The target is the head-to-tail stopper from unclassified Caudoviricetes.

Target sequence: MQYNEMQVGDKVEIADKRTVTISKIDAHANAYDQNGKVIMADGSHGPGSREFGLIERPIPELPTELGSIISVESDNPLEQDHEYVLVSAVLSSTRVWRGINNSNTWDVGYMRKVAVERGGFKVIR

Starting minibinder: MSAVERFVEIQAKILKRAVVLAAVERDGRVHAVFAQESEDRENVAIFVTIAKVEDLGRYDNANVIMNREEFREFVRRLRRAGREVGGEEQ

This is the structural model for those sequences.
Amino acid sequence: MQYNEMQVGDKVEIADKRTVTISKIDAHANAYDQNGKVIMADGSHGPGSREFGLIERPIPELPTELGSIISVESDNPLEQDHEYVLVSAVLSSTRVWRGINNSNTWDVGYMRKVAVERGGFKVIR
Amino acid sequence: MSAVERFVEIQAKILKRAVVLAAVERDGRVHAVFAQESEDRENVAIFVTIAKVEDLGRYDNANVIMNREEFREFVRRLRRAGREVGGEEQ
């Protein structure tokens, strides 16, 4: 993974065999380890610039309260993000994510998978 | 397992108390129709769903909910329609 792809909460393997958890990304795109120490992106020592491997990225916790609304990034970059409300399936207590103003419906497990793949979701309500 | 079978399995877990009326794969999509009964058996939903075969956890759906009397009439009319619309080809 590239340095600028790091996200807060990632567990990352650094090429010198250190494993760190990203605690902060600042306004200048600097990443900090779990102790608040800056991680150098650096190839300042010539060839063999530091390499980063993603070990683990936290899976976001989707809301479970009926009526919760989330925004999920569209897989078409020319479209706005899509909003979904958590509702009960018709004549059932099973919960599903339903698109606002459309018929699009997502299984809860599937929404969790996609939210991870697209870098998460934003809770609107 | 086929895309149709996988999709029917997904919907069965969501809908509860449902039976498949039709399910086909056409042009990269699964088209399925279900009848779903409410827990108290007083209502039935007819449920139409469509999903891409590569994306079966995301689907479009619509439904019509009927009480018992309305559902009996729907079935009666569907049987009549089957004779008229599905009429013999000679």

All structures and binding effects here are computed, and none has been checked by experiment.

## Step 1: L15P

The starting design is the first template, and its contacts are unknown because it has no reliable placement on the target. What does L15P, in the binder's first helix, do?

Result: The change is expected to hurt, and the placement stays uncertain. Proline lacks a backbone NH and may disturb the helix.

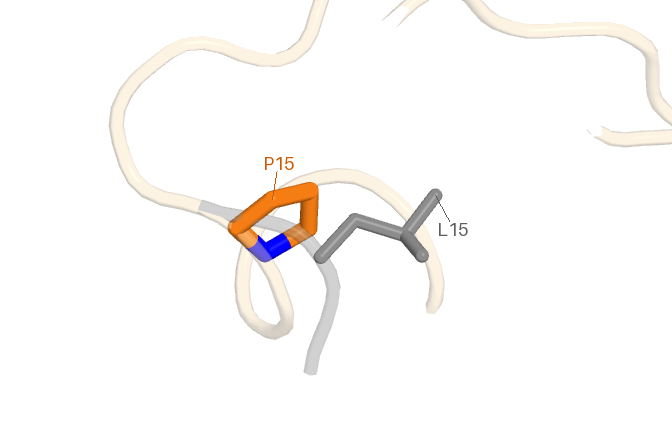
L15P, with the old binder laid onto the new pose, shows the old side chain in gray and the new in orange; target residues, blue in close-ups, are too distant to appear. Here and below, any dashes link polar atoms that lie close in one sampled model; a bond that most other predictions lack is treated as absent in the text.

## Step 2: K13L and Y59Q

Binder K13 lies in the first helix and Y59 in the fourth strand, neither with known partners. How do K13L and Y59Q fare together?

Result: The pair comes out behind in the prediction. It removes a charge and an aromatic ring, but without a dependable pose, contacts cannot explain the loss.

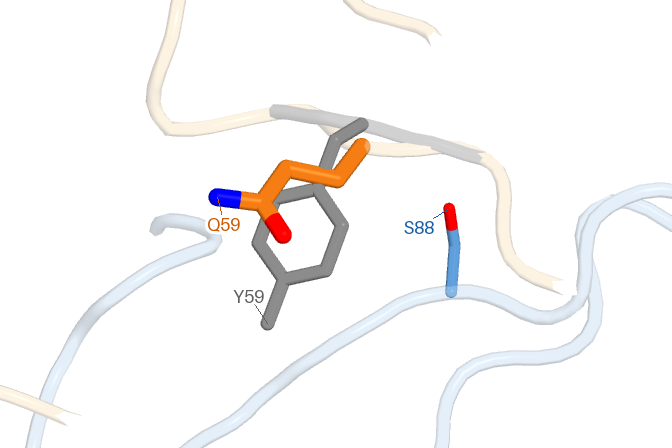
Y59Q near target S88, with the old binder superimposed on the new pose.

## Step 3: V44L and N61L

What if V44L and N61L put leucines in the binder's third and fourth strands, where contacts are also unknown?

Result: Together they are expected to hurt. The added nonpolar surface yields no settled placement, and the cause remains unclear.

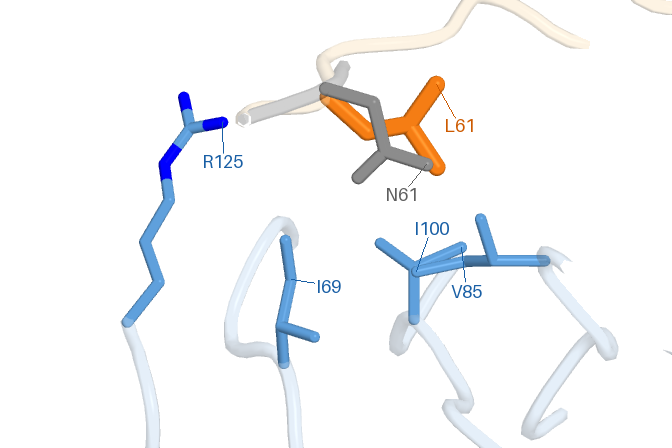
N61L with target I69, V85, I100 and R125, the old binder laid onto the new pose.

## Step 4: N43V and A45L

N43V and A45L make the binder's third strand more hydrophobic at positions with no established partners. What is the effect?

Result: This variant also falls behind in the prediction, again with no trustworthy interface to interpret.

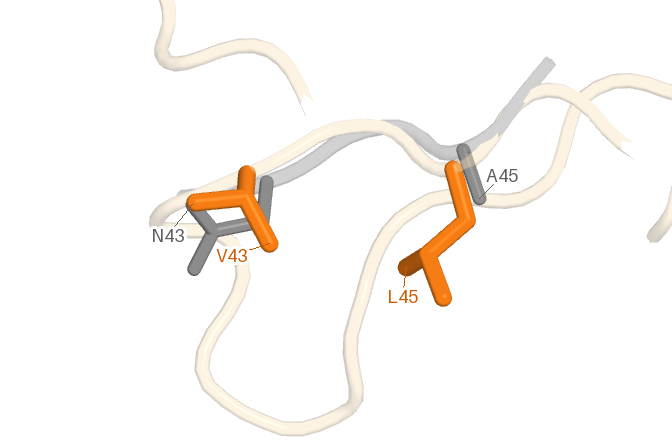
A45L and N43V, with the old binder overlaid on the new pose and no target residue close enough to draw.

## Step 5: Y59W

Y59W swaps the fourth-strand tyrosine, its partners still unknown, for tryptophan. How does the binder respond?

Result: It comes out far ahead in the prediction and becomes the template. In a now well-defined pose, W59 lies against target T105, W106 and D107. Its backbone hydrogen-bonds to target N104 and to the backbone of T105. The broad indole ring probably covers this patch better than tyrosine, steadying the pairing of binder and target strands.

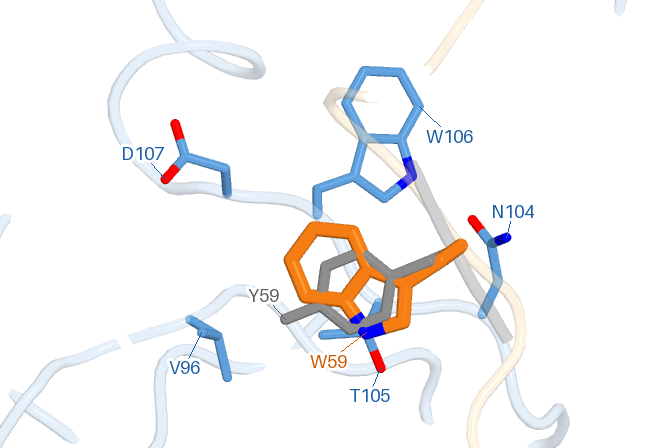
Y59W among target V96, N104, T105, W106 and D107.

## Step 6: V44A

Binder V44, in the third strand, only grazes target L91. What happens when V44A shortens it?

Result: The change is expected to hurt badly, and the binder loses its reliable placement. So slight a contact hardly explains this; valine, which favors strands, may be supporting the binder's fold.

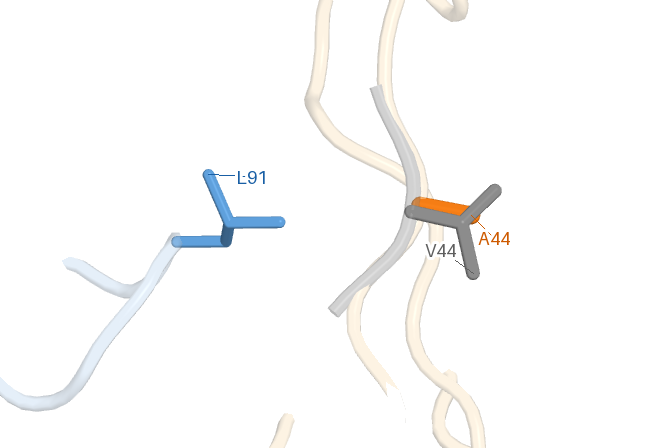
V44A near target L91, with the variant laid onto the template's pose.

## Step 7: R58Y

In the binder's fourth strand, R58 hydrogen-bonds to target N104 and rests against W106 and Y110. How does R58Y compare?

Result: The prediction puts it far behind. Y58 keeps those contacts and also packs against target N104, but binder D55 stops packing against target Y110. A rigid ring may fit awkwardly beside the target's aromatics and displace the neighboring binder loop.

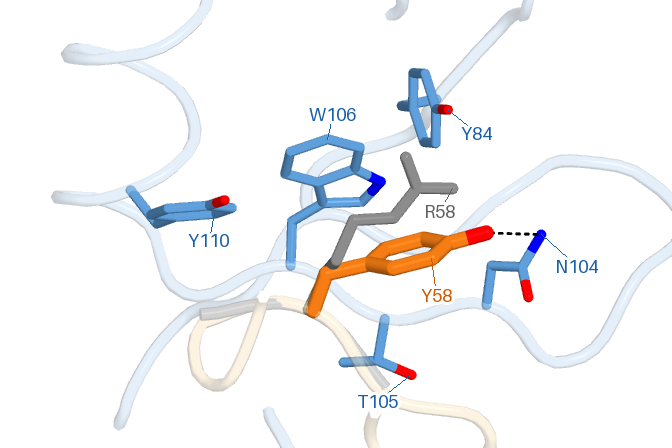
R58Y with target Y84, N104, T105, W106 and Y110.

## Step 8: D55N and W59Y

Binder loop residue D55 touches and hydrogen-bonds to target Y110, while W59 covers target T105 through D107. What follows from D55N with W59Y?

Result: The pair is expected to hurt greatly. N55 meets target W106 instead of Y110, and binder R58 also leaves Y110. Y59 keeps the backbone pairing but packs only against target T105. New contacts, binder I10 with target Y110 and binder Q36 with target L91, do not compensate. Both the smaller ring and the lost hydrogen bond to Y110 could contribute.

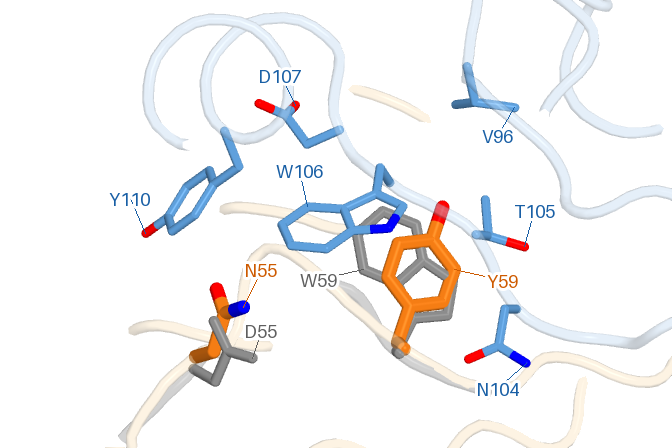
W59Y and D55N with target V96, N104 through D107, and Y110.

## Step 9: G57H and W59Y

Binder loop residue G57 forms a backbone hydrogen bond with the backbone of target D107, part of the patch under W59. How does G57H fare alongside W59Y?

Result: The variant lands far behind in the prediction, without a dependable pose. The loop may need glycine's flexibility, though losing tryptophan could suffice to explain the outcome.

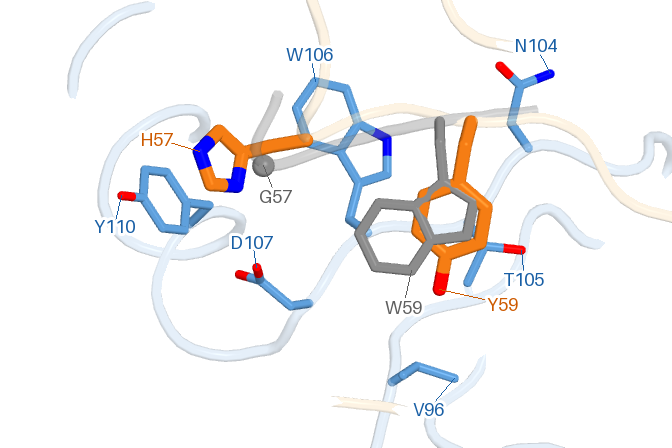
W59Y and G57H beside target V96, N104 through D107, and Y110.

## Step 10: I14T and Q36M

Binder I14, in the first helix, sits against target T94 and V96, and its backbone hydrogen-bonds to S92 and T94. Binder Q36, in the second strand, hydrogen-bonds to the target backbone at V90 and L91. What do I14T and Q36M do?

Result: They are expected to hurt severely. T14 retains only the bond to target S92. M36 trades hydrogen bonds for contact with target L91, and binder N63 reaches target V90. Lost packing at position 14 is a plausible cause, but the two effects cannot be separated.

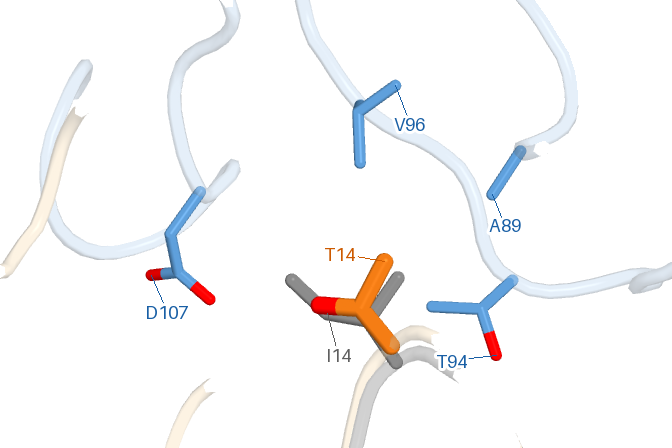
I14T with target A89, T94, V96 and D107.

## Step 11: F47V

F47, in the binder's third strand, presses against target V90. What is the effect of F47V?

Result: It comes out ahead in the prediction and joins the template. V47 only brushes target V90, but binder Q36 and N63 now pack there. Q36 also settles against target L91, giving up its hydrogen bond to that backbone. Removing the ring may let the surrounding sheet approach the target loop more closely.

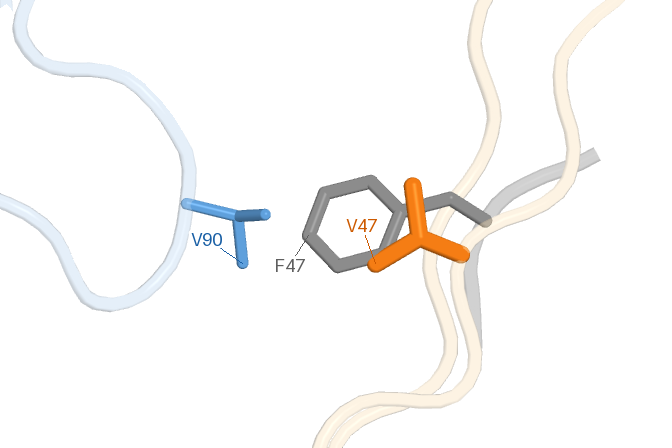
F47V beside target V90.

## Step 12: S38M

Binder loop residue S38 lies against target L91. Does the longer, nonpolar side chain of S38M suit this spot?

Result: The change is expected to hurt considerably, and the pose becomes uncertain. Although methionine is chemically compatible with leucine, there may be room here only for a small residue.

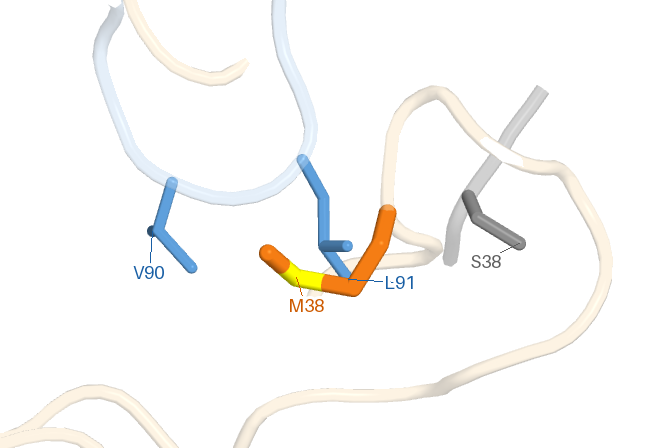
S38M near target V90 and L91, with the variant superimposed on the template's pose.

## Step 13: Q36L and W59Y

Binder Q36 touches target V90 and L91 and hydrogen-bonds to the V90 backbone; binder W59 spans target T105 through D107. Where do Q36L and W59Y leave the design?

Result: It ends up far behind in the prediction. L36 contacts only target L91, and Y59 only target T105. Binder R17 loses its bond to the target L91 backbone, while binder R58 gains contact with target N104. Every variant restoring Y59 fares poorly, which suggests that tryptophan's wider reach matters, although Q36L may share the blame.

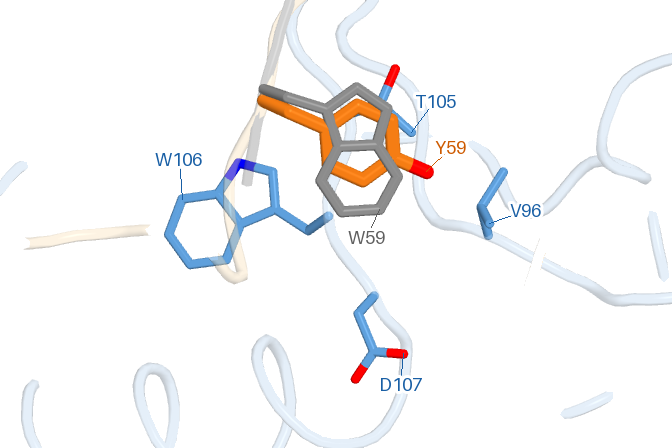
W59Y with target V96, T105, W106 and D107.

## Step 14: R58V

Binder R58 rests on target W106 and Y110, close to the like charge of target R118. What does R58V accomplish?

Result: The prediction is about level, so the template keeps R58. V58 touches target W106 but not Y110. Relief from charge repulsion may offset the lost packing.

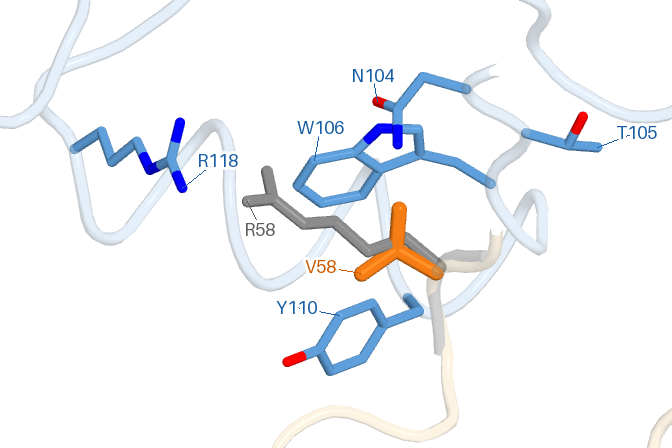
R58V with target N104, T105, W106, Y110 and R118.

## Step 15: Q36M and G57Y

Binder Q36 meets target V90 and L91, and binder G57 pairs with the backbone of target D107. How do Q36M and G57Y perform together?

Result: They are expected to hurt substantially, and no reliable placement remains. Both variants that replace G57 lose their pose, hinting that the loop needs glycine, but neither isolates that change.

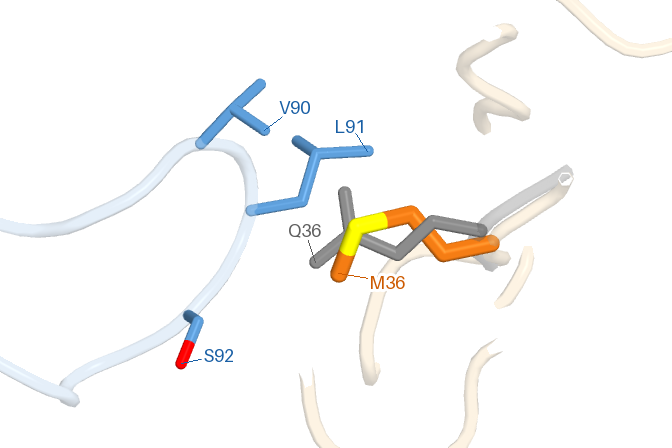
Q36M near target V90, L91 and S92, with the variant laid onto the template's pose.

## Step 16: Q36K and R58A

Binder Q36 bonds to the target V90 backbone and touches V90 and L91, while binder R58 lies on target W106 and Y110 near R118. What comes of Q36K with R58A?

Result: The pair is expected to help, and both changes enter the template. K36 packs against target L91 and binder A45 gains contact with target V90, although the hydrogen bonds from binder Q36 and R17 to this loop disappear. A58 still touches both target aromatics. Keeping that packing without the repulsion may explain the gain, but neither change can be credited alone.

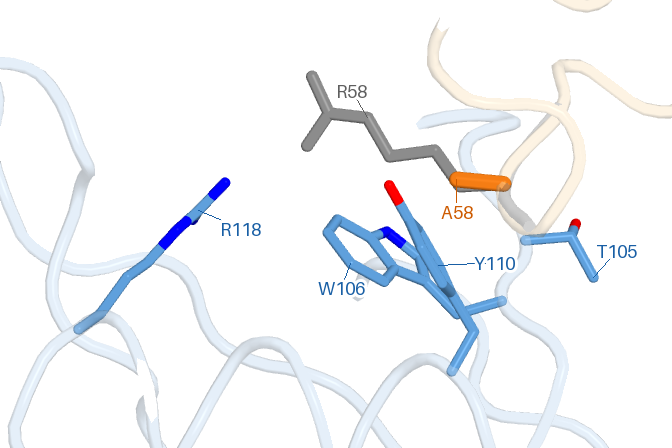
R58A with target T105, W106, Y110 and R118.

## Step 17: D55E

Binder D55 hydrogen-bonds to target Y110. What if D55E lengthens this loop side chain while keeping its charge?

Result: Little difference is expected, and D55 stays. E55 makes only glancing contact with target Y110, suggesting that the hydrogen bond is dispensable in this template.

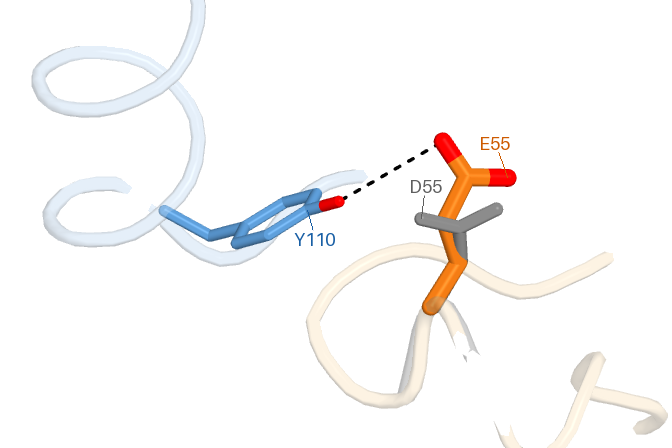
D55E beside target Y110.

## Step 18: K16P

K16, in the loop after the binder's first helix, hydrogen-bonds to target S93. How does K16P fare?

Result: It comes out roughly even in the prediction and is not carried forward. P16 loses the bond and just skims target S92 and T94. This loop may accommodate proline more easily than the helix does at position 15.

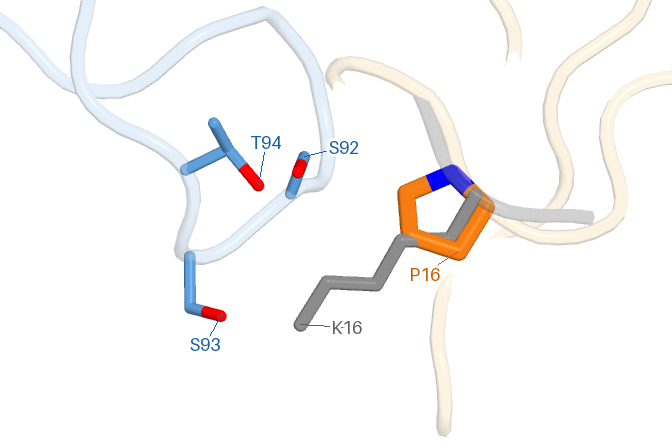
K16P with target S92, S93 and T94.

## What the predictions favor

The best design combines Q36K, F47V, R58A and Y59W. It comes out far ahead of the start in the prediction, with a confidently modeled interface.

Final sequence: MSAVERFVEIQAKILKRAVVLAAVERDGRVHAVFAKESEDRENVAIVVTIAKVEDLGAWDNANVIMNREEFREFVRRLRRAGREVGGEEQ

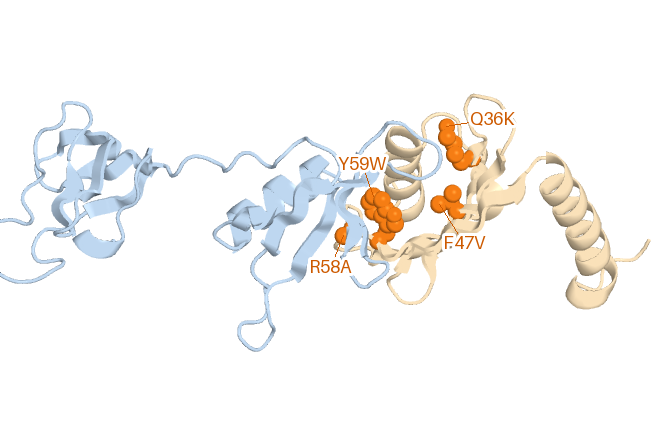
The whole final complex, with the target pale blue, the binder pale orange and side chains that differ from the start as orange spheres.

The predictions favor a binder that pairs its backbone with target S103, T105 and D107, here through N61, W59 and G57, with binder D60 also bonding to S103. The clearest preference is tryptophan at binder position 59. Beside it, alanine at 58 fits against target W106 and Y110 without placing positive charge near R118.

At target V90 and L91, the favored arrangement is close packing by binder K36, S38, A45, N63 and I65, with serine preferred to methionine at 38 and valine to phenylalanine at 47. Binder I14 supplies a hydrophobic side chain for target T94 and V96, while the hydrogen bonds from binder K16 and D55 appear optional.

In the binder, the predictions argue against proline at helical position 15, alanine at 44, added bulk at 38 and tyrosine at 58 or 59. They also favor keeping I14 and G57, though that evidence comes only from paired changes.